Student: What surface does this antibody Fv cover?

Tutor: A helix end, the following loop and the start of the next helix in an XRE family transcriptional regulator from Desulfovibrionaceae. Every structure and outcome here comes from comparing computed models, not from measurement.

Student: The target is MDDILLKLGKRIREFRKENGLSQSQLAEKAGLNDKYLGEVERGSNNISIKNLGQIAAALEVETFELLDGSHEYEVDRKELVQKLHKIIESASDEELCAIYGFASDIVN

The starting antibody is VH: QVQLVESGGGLIQPGGSLRLSCAVSGFTISDNYMTWVRQAPGKGLEWVSVIFTTGRTRYADSVVGRFTISRDNSKNTLYLQMNSLRAEDTAVYYCASFDNGAEVPNGFHYWGQGTLVTVSS VL: DIQMTQSPSTLSASVGDRVTITCRASQSIENRLAWYQQKPGKAPKLLIYDASTLQSGVPSRFSGSGSGTEFTLTISSLQPDDFATYYCQQLYGLPPYTFGQGTKVDIK

Predicted structure:
Amino acid sequence: MDDILLKLGKRIREFRKENGLSQSQLAEKAGLNDKYLGEVERGSNNISIKNLGQIAAALEVETFELLDGSHEYEVDRKELVQKLHKIIESASDEELCAIYGFASDIVN
Amino acid sequence: QVQLVESGGGLIQPGGSLRLSCAVSGFTISDNYMTWVRQAPGKGLEWVSVIFTTGRTRYADSVVGRFTISRDNSKNTLYLQMNSLRAEDTAVYYCASFDNGAEVPNGFHYWGQGTLVTVSS
Amino acid sequence: DIQMTQSPSTLSASVGDRVTITCRASQSIENRLAWYQQKPGKAPKLLIYDASTLQSGVPSRFSGSGSGTEFTLTISSLQPDDFATYYCQQLYGLPPYTFGQGTKVDIK
Repeated sequence: MDDILLKLGKRIREFRKENGLSQSQLAEKAGLNDKYLGEVERGSNNISIKNLGQIAAALEVETFELLDGSHEYEVDRKELVQKLHKIIESASDEELCAIYGFASDIVN
Repeated sequence: QVQLVESGGGLIQPGGSLRLSCAVSGFTISDNYMTWVRQAPGKGLEWVSVIFTTGRTRYADSVVGRFTISRDNSKNTLYLQMNSLRAEDTAVYYCASFDNGAEVPNGFHYWGQGTLVTVSS
Repeated sequence: DIQMTQSPSTLSASVGDRVTITCRASQSIENRLAWYQQKPGKAPKLLIYDASTLQSGVPSRFSGSGSGTEFTLTISSLQPDDFATYYCQQLYGLPPYTFGQGTKVDIK
């Protein structure tokens, strides 16, 4: 079961612990009430966009990192390069131009 | 029953590379902070690196840029890739873990037995 | 970085003695201090966390006290099993999680 409020609360707790902050310390730093933060972490309060932004700022992360459940990627460089080669080899001329433009902007 | 088992230590020349492994049983490593601590012969404990549950990593200044902590969650195994090794890196290397249940990191509750890395000409 | 200084570096004691080891932090670390015991050829063993909380399975003759910058580990009546090296460690905020230099407790 995927409850966005439960996932958000878990992410906030993970980043809070990483920063070495108790719930009350994070609440103080974010300018929020202790009880409110506890409810948010348990997924029992529908957090406002404003309060989410204050929590993200206090944790020194971007708001999307709190919403995005993506974890680290373990990068296998050889495998990734091979997958990119297959994409390039199968792409049309128009697709290659788009890919090159995007990749050139990222790399350069 | 929690068990952490390091391997991969040995004798290496300065400038060389070595990868340490820590096989974990009794808990899921992605749910806990995993860390490396080292102890030079006859010396005290030195924290080396941590990987958080978020996947973010931190390093001691003495190893940053040379060492990389990583994990393979499917094998429940922690790694330390050590590059550009120096004589000063000679130590027993321990993997260790925090207790995930604590509100904040409060101590290393689980330790492996250690693996010796010797960097010598 | 937060520096941790233990004293004494070594001490000699007899079975039954009360032993006190001190640890000083270069700045306040609240109660974010752990104590470890290490015997030759073995990994460290956690004794105390959060400055004063005894880890499960650790004998009640061990106790910890202090907060802020000054902390003590006390062994109320030294036993033969207690001859070892003891380390304090701070876990305040973000890494590094700095150890003290250690205190060796030798038999008199």

How are residues named?

Tutor: H: and L: mark the heavy and light chains, and target residues have no prefix. Numbering is sequential along each chain.

Student: H:Tyr33 hydrogen-bonds to the Lys17 and Glu18 backbone, H:Phe52 lies against Glu18, and L:Glu30 bonds to Gln25. What about arginine, leucine and glycine in their respective places, with methionine in place of noncontacting H:Ile51?

Tutor: That design is a far poorer predicted binder, with no reliable placement. Losing the aromatic rings around Glu18 may contribute.

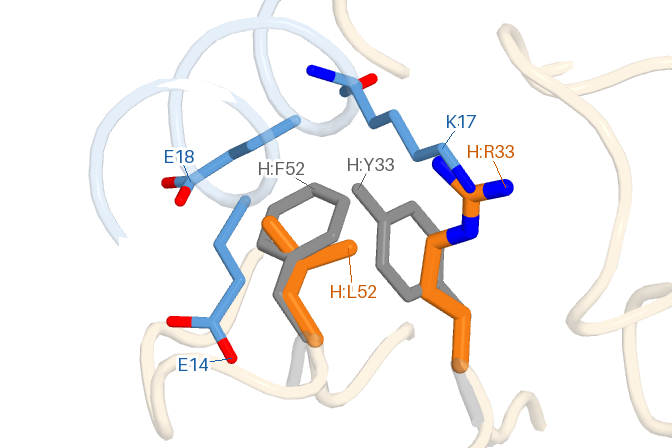
Arginine at H:33 and leucine at H:52 are overlaid near Lys17 and Glu18, with old side chains gray, new ones orange and target residues blue. Only one of the repeated predictions is pictured each time, with dashes for its possible hydrogen bonds; only those that persist from model to model count as bonds in the text.

Student: H:Thr53 grazes Glu14, H:Thr54 bonds to Glu18, and H:Glu103 bonds to Arg16 and Gln23. Suppose they become histidine, lysine and serine, with histidine in place of H:Tyr33?

Tutor: It scores far below the start. Its position is uncertain, so lost hydrogen bonds are only a guess.

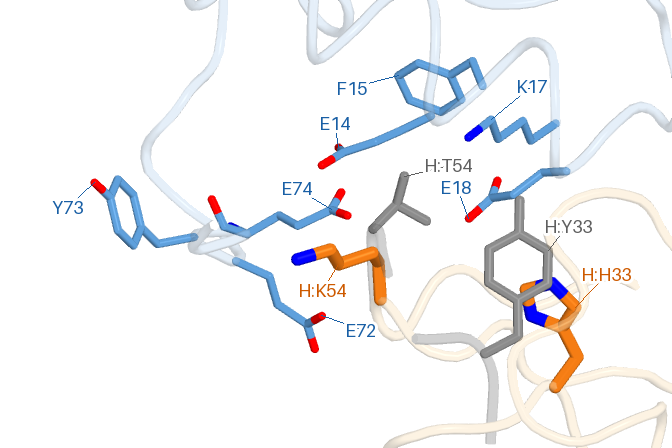
Lysine at H:54 and histidine at H:33 appear with Glu14, Phe15, Lys17 and Glu18.

Student: L:Arg32 bonds to Gly20 and Gln25. What about proline there, phenylalanine in place of H:Tyr33, isoleucine in place of H:Phe52 and tyrosine in place of L:Glu30?

Tutor: A much weaker binder is expected, with no dependable contacts. Proline cannot donate arginine's hydrogen bonds and may distort the loop.

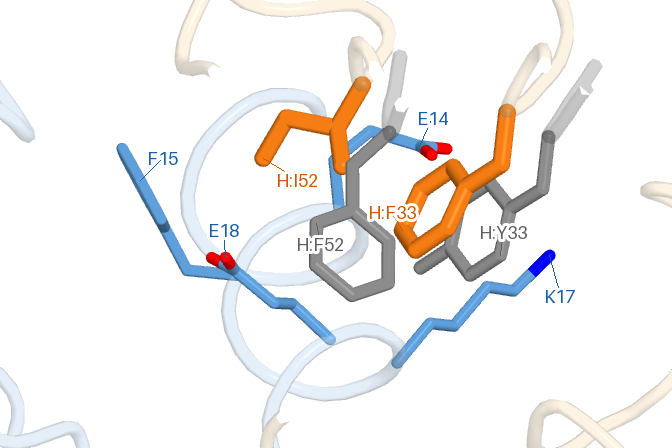
Phenylalanine at H:33 and isoleucine at H:52 appear with Lys17 and Glu18.

Student: And valine in place of both H:Phe52 and H:Ala102, whose backbone bonds to Lys17?

Tutor: This scores far below the start, and its docking is unresolved. Valine may be too short to cover Glu18.

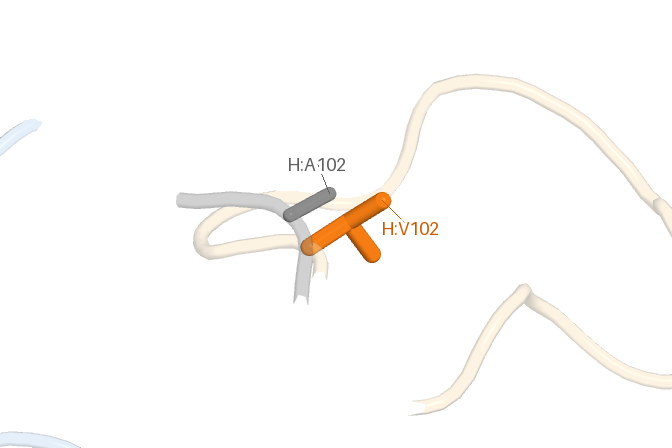
Valine in place of H:Ala102 is overlaid on the earlier pose.

Student: H:Asn100 also bonds to Lys17 through its backbone. What about aspartate in place of it and H:Glu103, with glycine in place of H:Ala102?

Tutor: It is a poorer predicted binder, without a settled position. Perhaps the shorter acid at H:103 cannot reach Gln23.

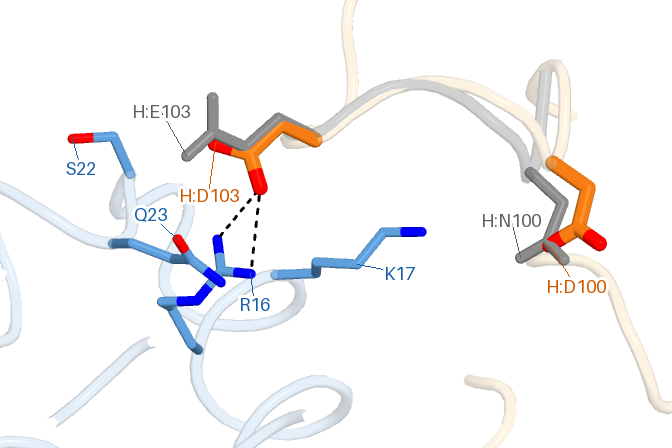
Aspartates at H:100 and H:103 appear with Arg16, Lys17, Ser22 and Gln23.

Student: H:Pro105 grazes Lys17 and Gly20. Suppose it becomes serine, with asparagine in place of H:Thr53 and threonine in place of noncontacting H:Gly55?

Tutor: That scores below the start and cannot be placed reliably. The sparse original contacts don't explain why.

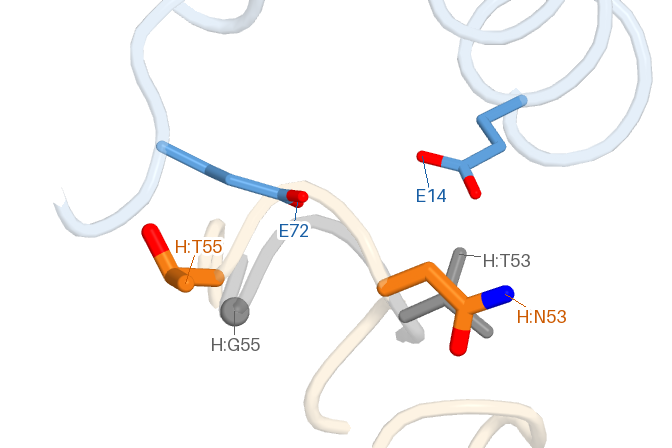
Threonine at H:55 and asparagine at H:53 appear with Glu14 and Glu72.

Student: H:Arg56 touches Phe15 and salt-bridges Glu18. What about alanine there, serine in place of H:Tyr33, leucine in place of H:Phe52 and proline in place of L:Arg32?

Tutor: It is expected to be a far weaker binder. No clear arrangement emerges, plausibly because Glu18 loses both its charge partner and its aromatic cover.

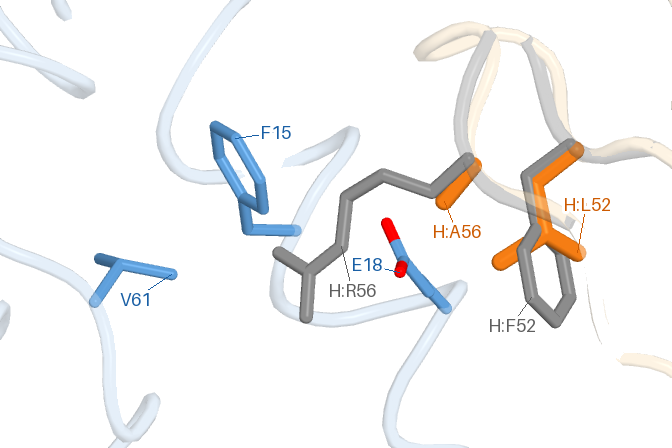
Alanine at H:56 and leucine at H:52 are overlaid near Phe15, Glu18 and Val61.

Student: How about arginine in place of H:Thr53, serine in place of H:Glu103 and tyrosine in place of L:Arg32?

Tutor: It scores far below the start, with uncertain contacts. The latter two mutations may loosen the hold around the target's loop.

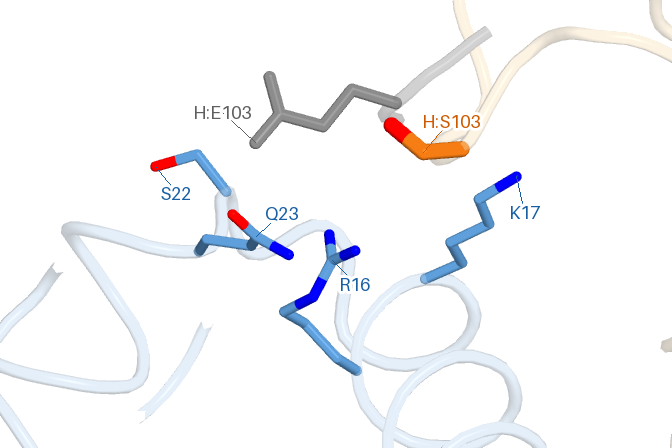
Serine at H:103 is overlaid near Arg16, Lys17, Ser22 and Gln23.

Student: And tryptophan in place of H:Tyr33, serine in place of H:Thr54 and isoleucine in place of H:Glu103?

Tutor: A far poorer predicted binder results, its placement doubtful. Tryptophan may crowd the helix, and isoleucine's side chain cannot bond to Gln23.

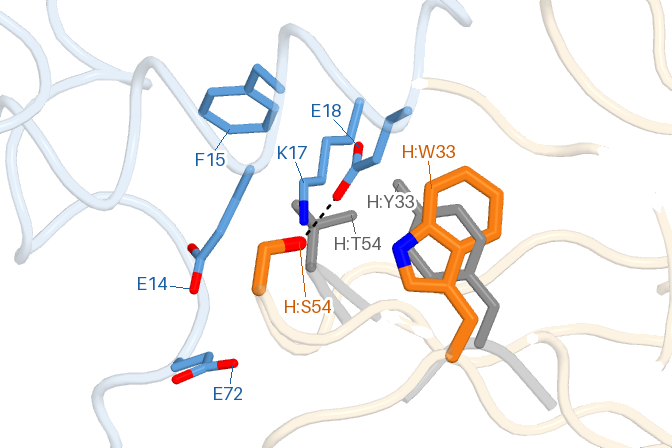
Serine at H:54 and tryptophan at H:33 appear with Glu14, Phe15, Lys17 and Glu18.

Student: What about aspartate in place of H:Asn100 and threonine in place of L:Arg32?

Tutor: The pair scores far below the start and lacks a trustworthy pose. Threonine probably cannot span the distance to Gly20 and Gln25.

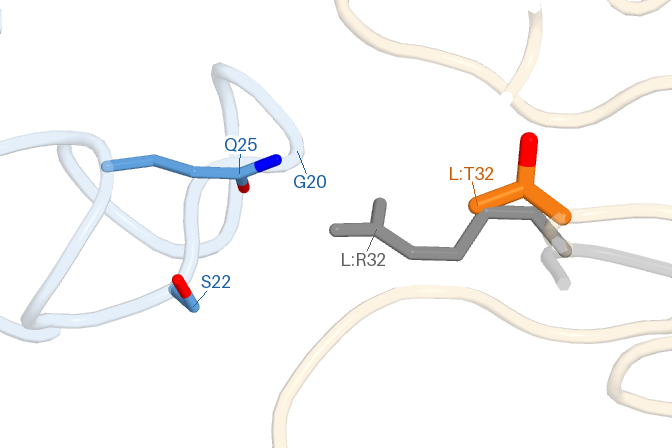
Threonine at L:32 appears with Gly20, Ser22 and Gln25.

Student: L:Leu94 rests against Asn19. Suppose arginine takes its place, with valine in place of H:Gly55?

Tutor: This is a better predicted binder and becomes the best design so far. L:Arg94 hydrogen-bonds to Asn19 and salt-bridges Glu60, while H:Pro105 settles against Lys17. H:Val55 makes no lasting contact, so arginine's reach and charge are the likelier cause.

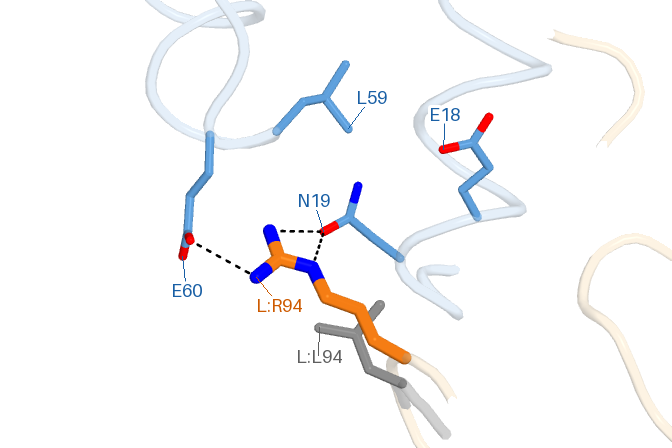
Arginine at L:94 appears with Glu18, Asn19, Leu59 and Glu60.

Student: Building on that, what about proline in place of H:Thr53, which grazes Glu14, and aspartate in place of noncontacting H:Gly101?

Tutor: It scores about level, so neither is kept. Proline rests against Glu14 and aspartate brushes Lys17, apparently adding little.

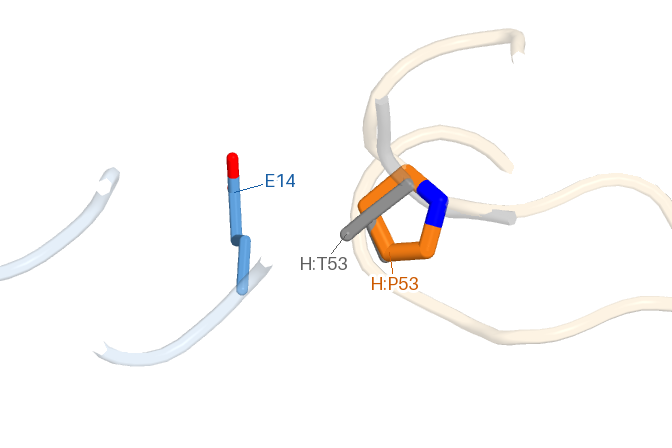
Proline at H:53 appears near Glu14, with the earlier binder overlaid.

Student: And phenylalanine in place of H:Tyr33, still bonded to Glu18, isoleucine in place of noncontacting H:Phe98, and glycine in place of H:Ala102, bonded to Lys17?

Tutor: That scores above the best design so far, and all three carry forward. H:Phe33 still covers Lys17 and Glu18, suggesting the ring matters more than the lost hydroxyl. Glycine keeps the backbone bond. These contacts don't explain the gain.

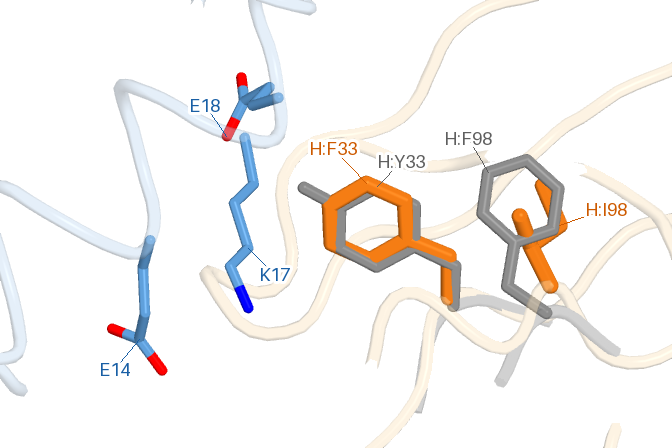
Phenylalanine at H:33 and isoleucine at H:98 appear with Glu14, Lys17 and Glu18, with the earlier binder overlaid.

Student: What about arginine in place of H:Phe52, against Glu18, and alanine in place of L:Glu30, bonded to Gln25?

Tutor: A far weaker binder is expected. Arginine salt-bridges Glu18 and H:Val55 meets His71, but the Gln25 bond disappears, as do bonds from H:Thr53 to Glu14 and L:Arg32 to Gly20. The added charge pair seemingly cannot repay those losses.

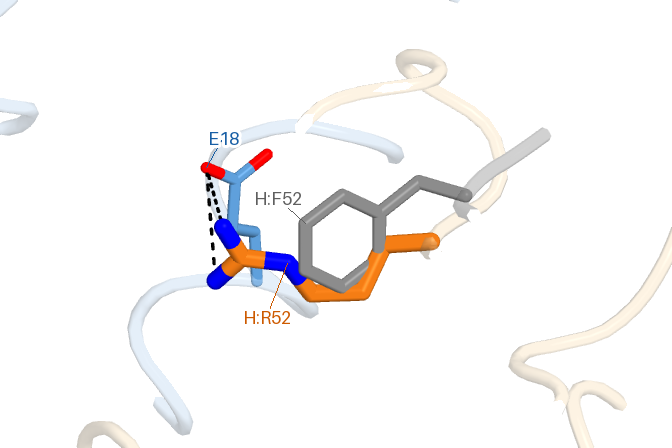
Arginine at H:52 appears with Glu18.

Student: H:Val104 touches Leu21. Suppose it becomes proline, with asparagine in place of H:Phe52 and tyrosine in place of H:Glu103?

Tutor: It scores far below the best design so far, with no definite placement. Reshaping the heavy-chain loop or uncovering Glu18 could be responsible.

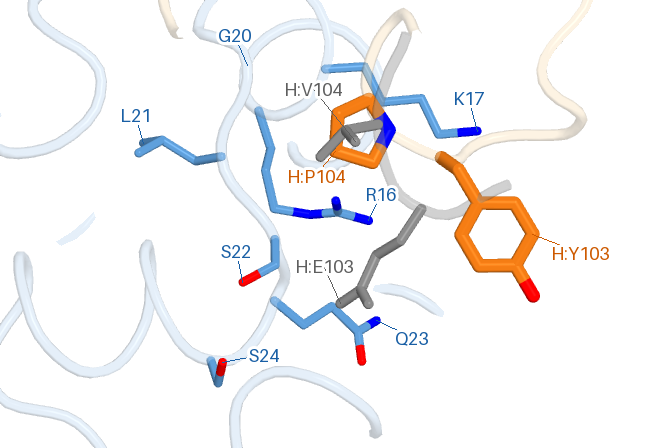
Proline at H:104 and tyrosine at H:103 are overlaid near Arg16, Leu21, Ser22 and Gln23.

Student: H:Thr53 now bonds to Glu14, and H:Gly102 to Lys17. What about proline and tyrosine in their places, plus aspartate in place of H:Gly101 and threonine in place of L:Asn31, both noncontacting?

Tutor: This is expected to be a stronger binder, and all four are kept. Proline lies against Glu14 without the bond, aspartate brushes Lys17, and tyrosine retains the backbone bond. The proline and aspartate made little difference earlier, so the other mutations or the changed background may matter.

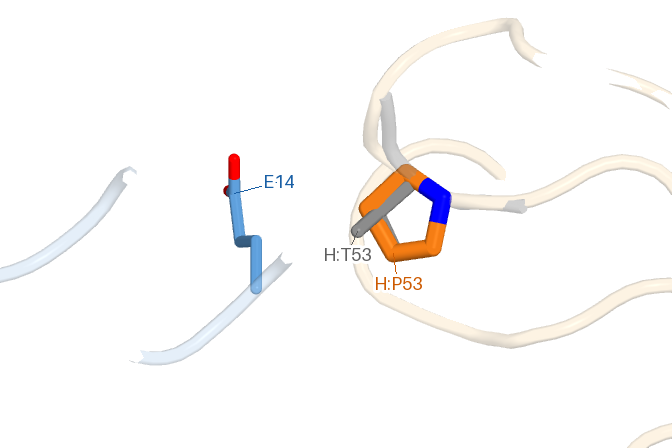
Proline at H:53 appears with Glu14.

Student: And lysine in place of both H:Arg56, paired with Glu18, and noncontacting H:Arg58, with serine in place of L:Glu30 and arginine in place of noncontacting L:Tyr97?

Tutor: It is a far poorer predicted binder. H:Lys56 stays against Phe15 but pairs with Glu65 instead, serine loses Gln25, and H:Val104 leaves Leu21. L:Arg97 only skims Lys17 and Glu18. Those losses plausibly add up.

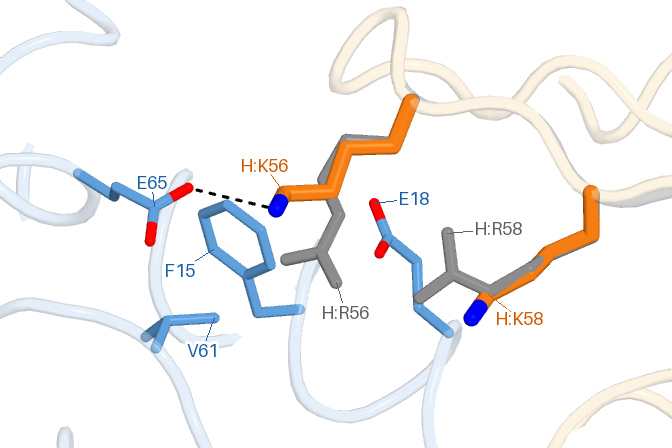
Lysines at H:56 and H:58 appear with Phe15, Glu18, Val61 and Glu65.

Student: Which design is best overall?

Tutor: The one carrying H:Phe33, H:Pro53, H:Val55, H:Ile98, H:Asp101, H:Tyr102, L:Thr31 and L:Arg94. It scores far above the start, with a confidently modelled interface.

Its sequence is VH: QVQLVESGGGLIQPGGSLRLSCAVSGFTISDNFMTWVRQAPGKGLEWVSVIFPTVRTRYADSVVGRFTISRDNSKNTLYLQMNSLRAEDTAVYYCASIDNDYEVPNGFHYWGQGTLVTVSS VL: DIQMTQSPSTLSASVGDRVTITCRASQSIETRLAWYQQKPGKAPKLLIYDASTLQSGVPSRFSGSGSGTEFTLTISSLQPDDFATYYCQQLYGRPPYTFGQGTKVDIK

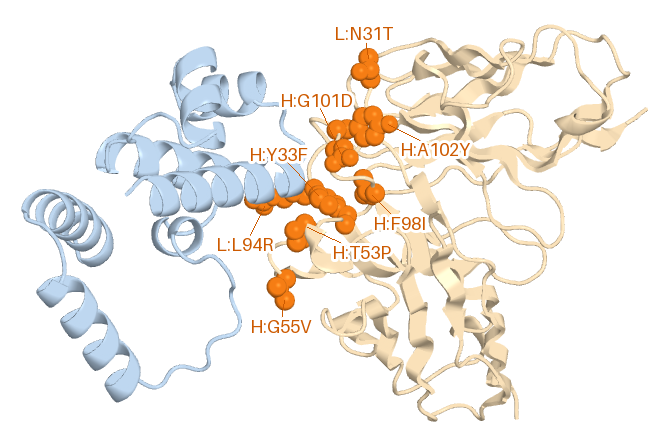
The final complex shows the target pale blue, the binder pale orange and mutated side chains as orange spheres.

Student: What does this target want from a binder?

Tutor: The predictions favor surrounding Glu18 with phenyl rings at H:33 and H:52, a hydrogen-bonding threonine at H:54 and arginine at H:56. They favor backbone bonds to Lys17 from H:100 and H:102, the latter accepting small or large side chains, with glutamate at H:103 reaching Gln23 and valine at H:104 against Leu21. On the light chain, they favor glutamate at L:30 for Gln25, arginine at L:32 for Gly20, and arginine at L:94 for Asn19 and Glu60.

They argue against replacing H:Phe52, H:Arg56, H:Glu103, L:Glu30 or L:Arg32. Every design doing so scores lower, although none changes one of them alone.